Interviewer: This site on the YmaF family protein from Pseudalkalibacillus mixes aromatic side chains with exposed backbone, so a binder must cover greasy surfaces while satisfying polar groups.

The target is MRKRPDVDWSKRPSHAHYFRTRAKEIDGHIHVLEGYSFPNNGSNTDDHTHRIEGLTTIDKDHQHVFNLRTGPPIPIPTGGHYHIFYGETREKDEHRHYFYCRTGNGLGYFPEGF

The starting minibinder is MKELEKKALEVIKKNKLKVSKDNYQAPISDNGEYYLIIIRSFDIRKGYVLLKNKKTGKIYQQISQNKAILLQ

Here is the predicted structure of the unmutated complex.
Amino acid sequence: MRKRPDVDWSKRPSHAHYFRTRAKEIDGHIHVLEGYSFPNNGSNTDDHTHRIEGLTTIDKDHQHVFNLRTGPPIPIPTGGHYHIFYGETREKDEHRHYFYCRTGNGLGYFPEGF
Amino acid sequence: MKELEKKALEVIKKNKLKVSKDNYQAPISDNGEYYLIIIRSFDIRKGYVLLKNKKTGKIYQQISQNKAILLQ
Repeated sequence: MRKRPDVDWSKRPSHAHYFRTRAKEIDGHIHVLEGYSFPNNGSNTDDHTHRIEGLTTIDKDHQHVFNLRTGPPIPIPTGGHYHIFYGETREKDEHRHYFYCRTGNGLGYFPEGF
Repeated sequence: MKELEKKALEVIKKNKLKVSKDNYQAPISDNGEYYLIIIRSFDIRKGYVLLKNKKTGKIYQQISQNKAILLQ
């Protein structure tokens, strides 16, 4: 049975965060933002951020590019941290979509035992 | 790093996981005992967190804080 490592976030390991959120529809269609952030080194309490880039799902024959950075880390009481990001997708076909996302916890660091 | 990216893509394909041929990135970090490889495909919205153990060469997909799956 594989042992579950505790992450030592004070070492500011390199890591990434999963994100998935729905951009709020204005005219009856929905785009999903989903993926992994770019990696960065950081702790639960420093000021690091992550780049968030990609293409939304296609709905009604279009999709949107997104490219932004998260806010700083927000500690989770049980360990690790998440980030928040928000904004709007660029209008295509005269539409705008607003999004707000809390990321998952950091992935990409196991301090022992693979 | 080009060799590690190529290996990661080969492992992804062997496990029938999807990656864009033209629209992907594979940033790589060194986290001590292993390499962290983030596969990001923009146009198909598929991504993976891969960990390659430096000593054994084994490659895992990290699914969550406490779960990883051996791919190779």

What are we judging by?

Designer: Every structure and effect here is computed, not measured, and reflects how a predictive model rates the interface.

Interviewer: What do R40Q and A68L do?

Designer: The modelled interface improves, so both carry forward. Gln40 keeps arginine's hydrogen bond to the target's Tyr36 backbone but drops the one to Glu53. Leu68 reaches beyond the target's Phe114 to Phe110 and Pro111. That wider nonpolar coverage may help, though neither mutation is tested alone.

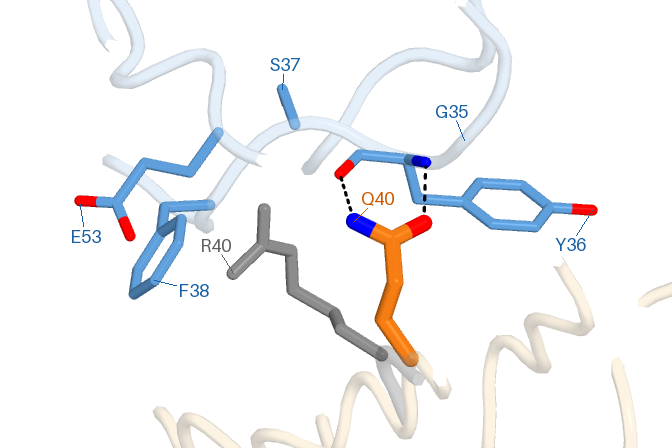
R40Q near the target's Tyr36 and Glu53, with the old side chain gray, the new orange and target residues blue. Throughout, dashed lines are the polar contacts of just the one model drawn; a bond that most other predictions lack is treated as absent in the text.

Interviewer: Next, Q25F and P27L in the first strand?

Designer: The modelled interface deteriorates sharply. Phe25 loses glutamine's contact with the target's Phe38, while Leu27 keeps Phe38 but loses Pro39. Greasier side chains evidently don't guarantee better packing.

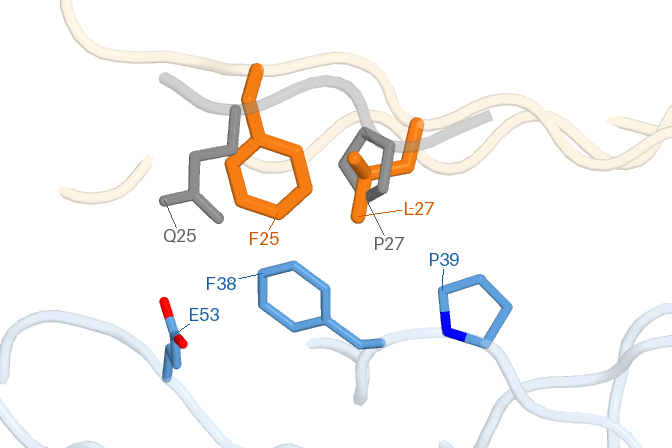
Q25F and P27L beside the target's Phe38 and Pro39.

Interviewer: Y34S with D43E?

Designer: A large deterioration. The binder's Tyr34 hydrogen-bonds to the target's Gly108 backbone and rests against Tyr109 and Phe110; little serine does neither. Asp43 only grazed the target, so I suspect the missing ring.

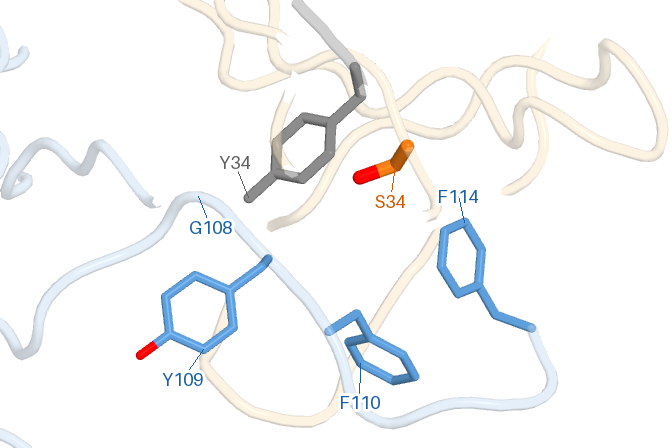
Y34S by the target's Gly108, Tyr109 and Phe110.

Interviewer: What about V49K and L51F, in the third strand?

Designer: The modelled interface deteriorates badly, with no reliable placement of the binder. Val49 lay against the target's Tyr36 and Leu107, and Leu51 against Gly108 through Phe110. Burying a charge or crowding in a ring could each be costly.

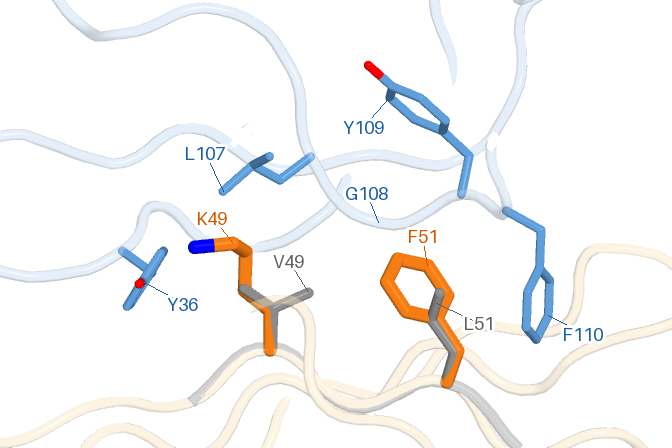
V49K and L51F overlaid on the earlier pose, near the target's Tyr36, Leu107 and Phe110.

Interviewer: And L51G with S64P?

Designer: Again it deteriorates steeply, leaving the docking uncertain. Glycine removes the side chain covering the target's Gly108 through Phe110. Ser64 only brushed the target's Leu107, but proline could distort the binder's fourth strand.

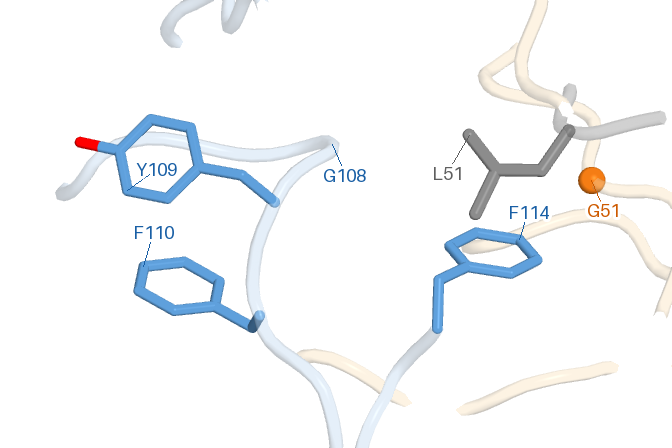
L51G opposite the target's Gly108, Tyr109 and Phe110.

Interviewer: How do Q25N and Q62F fare?

Designer: They bring a severe deterioration and no trustworthy arrangement. The binder's Gln62 hydrogen-bonded to the target's backbone at Gly108 and Tyr109, which a phenyl ring cannot do. The shorter Asn25 might also fall short of the target's Phe38.

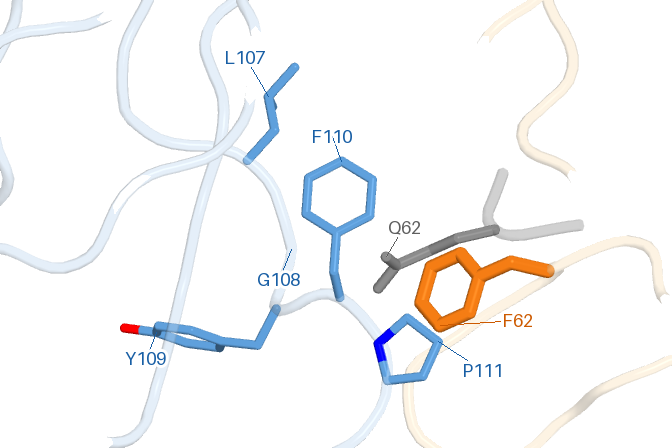
Q62F beside the target's Leu107, Gly108 and Tyr109.

Interviewer: Y34M together with L51G?

Designer: The modelled interface deteriorates greatly, and the binder's position becomes unclear. Both original side chains met the target's Gly108 through Phe110. Methionine lacks tyrosine's hydroxyl, and glycine probably leaves a gap.

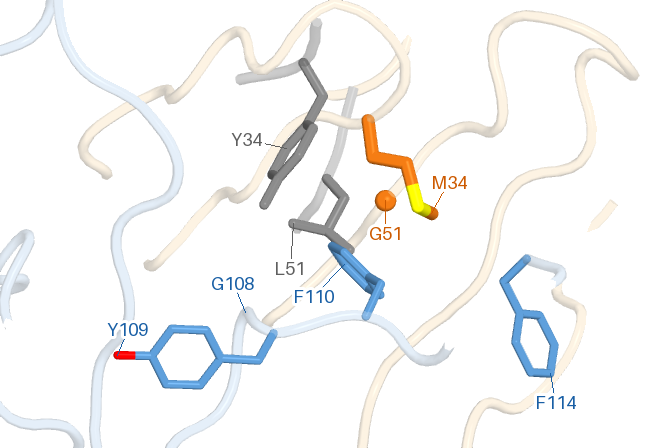
Y34M and L51G facing the target's Gly108 through Phe110.

Interviewer: Take Y48E and Q65L.

Designer: Deterioration is large, with no dependable complex. The binder's Gln65 touched the target's Pro5 and Asn105 and hydrogen-bonded to Tyr109, a bond leucine's side chain cannot make. Tyr48 hardly met the target, though it might support the binder's fold.

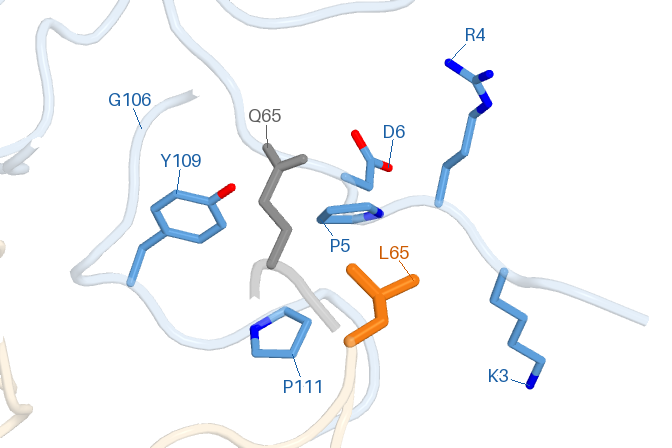
Q65L superimposed on the earlier pose, near the target's Pro5 and Tyr109.

Interviewer: What happens with Y34N and Q65F?

Designer: The modelled interface deteriorates markedly, and placement is doubtful. Asn34 is polar but lacks the ring that met the target's Tyr109 and Phe110. Phe65 lacks the amide that bonded to Tyr109. Either loss could matter.

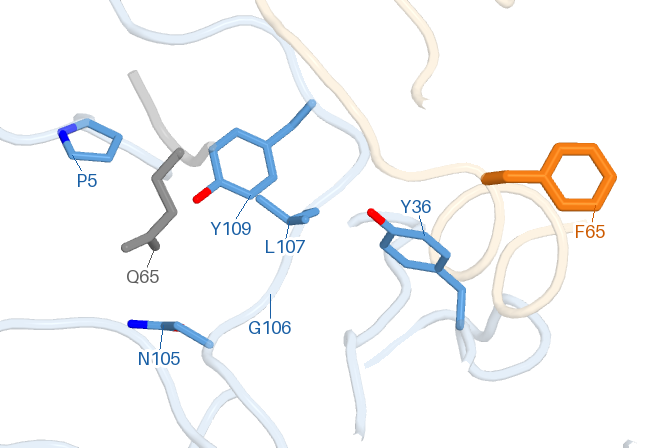
Q65F set onto the earlier pose, by the target's Asn105 and Tyr109.

Interviewer: N23H and Q62L?

Designer: Here too it deteriorates heavily. Leu62 still touches the target's Leu107, but the backbone hydrogen bonds vanish. The binder shifts, and its Tyr34 loses the target's Tyr109. Asn23 was peripheral, which suggests that Gln62's amide helps align the partners.

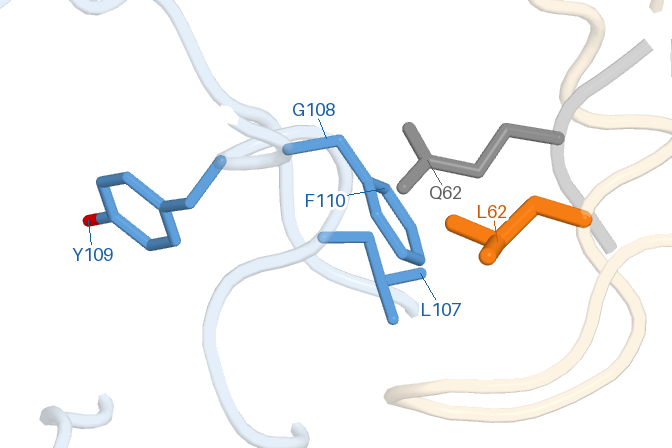
Q62L next to the target's Leu107, Gly108 and Tyr109.

Interviewer: Now N31S with Y34L?

Designer: A major deterioration, without a convincing binding mode. The binder's Asn31 sat against the target's Ser14, and serine has less reach. Leu34 stays nonpolar but offers neither a flat ring nor a hydroxyl for the target's Gly108.

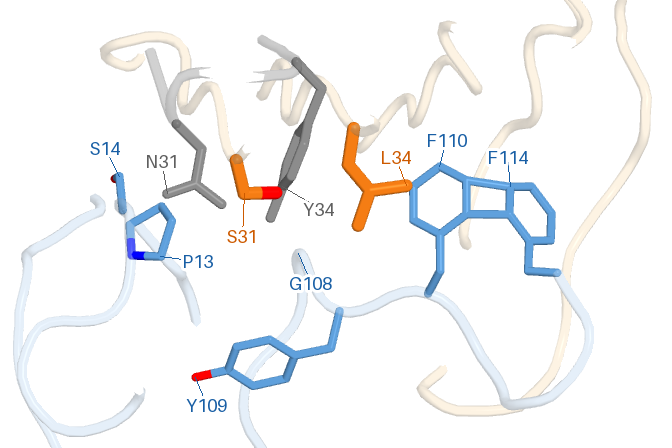
N31S and Y34L near the target's Ser14, Gly108 and Phe110.

Interviewer: And Y60Q plus Q62L, in the fourth strand?

Designer: The modelled interface deteriorates strongly, and the docking is unresolved. The binder's Tyr60 lay against the target's Phe110 and Phe114. This pair plausibly sacrifices both that aromatic packing and Gln62's backbone bonds.

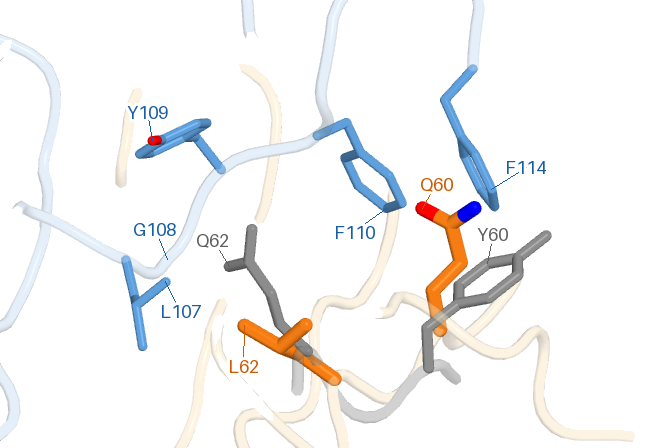
Y60Q and Q62L laid over the earlier pose, beside the target's Gly108, Phe110 and Phe114.

Interviewer: What of F42A and L51M?

Designer: It deteriorates substantially, with no settled orientation. The binder's Phe42 covered the target's Glu53 through Leu55, too broad a stretch for alanine. Met51 is a milder substitution, but its own effect cannot be separated.

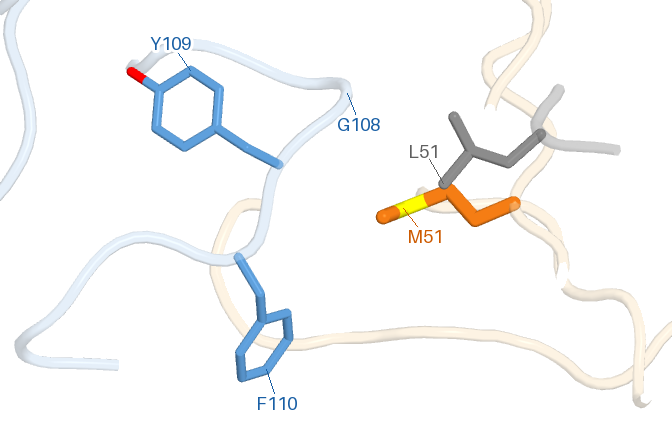
L51M against the target's Gly108, Tyr109 and Phe110.

Interviewer: K16G and P27E?

Designer: The modelled interface improves, and both join the best design so far. Binder position 16 has no lasting target contact either way, and Glu27 meets the target's Phe38 and Pro39 just as proline did. The contacts don't explain the gain.

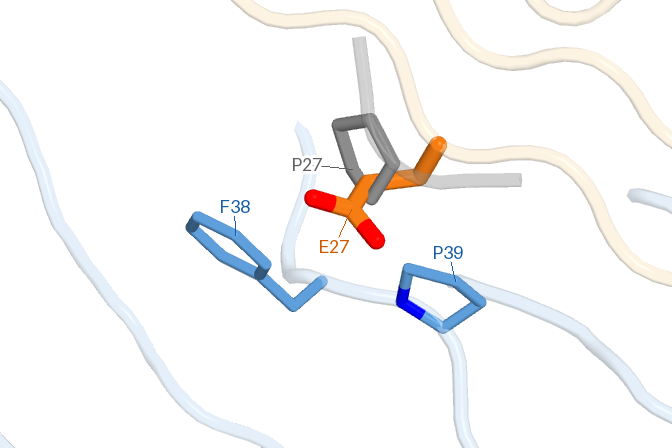
P27E alongside the target's Phe38 and Pro39.

Interviewer: How about N31H with N53Y?

Designer: A large deterioration follows, and the binder cannot be placed with confidence. In the best design so far, Asn31 hydrogen-bonds to the target's Ser14 and Gly108 backbone, and histidine may not fit that geometry. The binder's Asn53 had no persistent contact, but tyrosine there adds bulk.

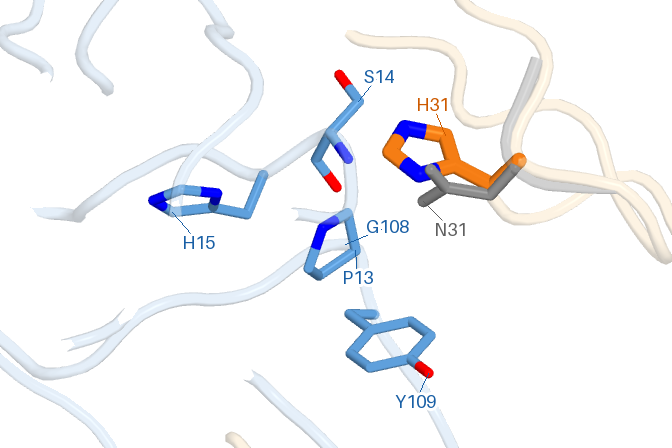
N31H overlaid on the earlier pose, near the target's Ser14 and Gly108.

Interviewer: And N53E with N66D?

Designer: The modelled interface improves, and both are kept. The binder's Glu53 forms a salt bridge with the target's Arg4, as does its existing Glu33. Position 66 merely goes from skimming the target's Phe110 to skimming Pro111. Charge pairing is the likely reason, though the mutations come together.

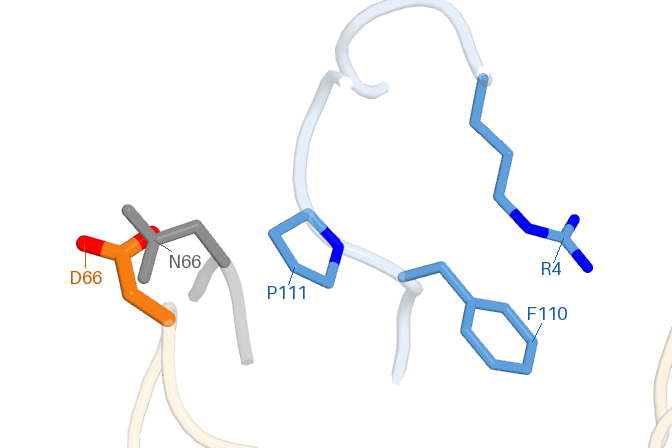
N66D near the target's Arg4, Phe110 and Pro111.

Interviewer: Which design is best overall?

Designer: The one carrying K16G, P27E, R40Q, N53E, N66D and A68L, whose interface is confidently predicted and far better than the starting one.

Its sequence is MKELEKKALEVIKKNGLKVSKDNYQAEISDNGEYYLIIIQSFDIRKGYVLLKEKKTGKIYQQISQDKLILLQ

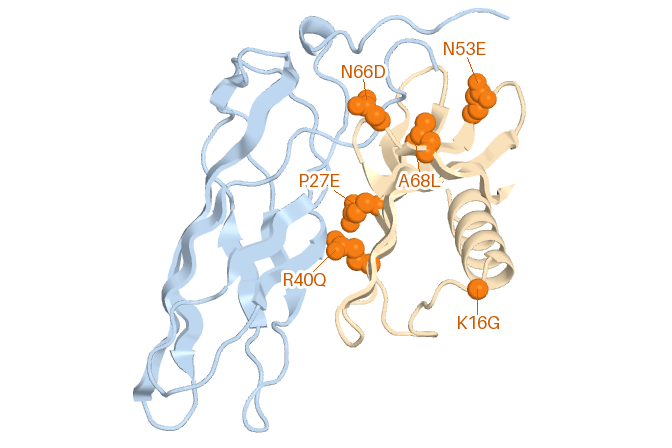
The final complex, with the target pale blue, the binder pale orange and the changed side chains as orange spheres.

Interviewer: So what does this target want from a binder?

Designer: The predictions favor close nonpolar coverage of the target's Gly108 through Phe114, supplied by the binder's Tyr34, Leu51, Tyr60 and Leu68. They pair it with polar groups: Tyr34's hydroxyl and Gln62's amide toward the target's backbone, Gln65 toward its Tyr109, and Asn31 toward its Ser14.

Further along, they favor the binder's Gln40 and compact Val49 at the target's Tyr36, Gln25 and Glu27 at its Phe38, and aromatic Phe42 over its Glu53 and Gly54. Acidic side chains at binder positions 33 and 53 suit the target's Arg4.

Since the mutations come in pairs, individual roles remain inferences. Still, the predictions argue against replacing the binder's Tyr34, shrinking or enlarging Leu51, or trading the amides of Gln62 and Gln65 for hydrophobic side chains.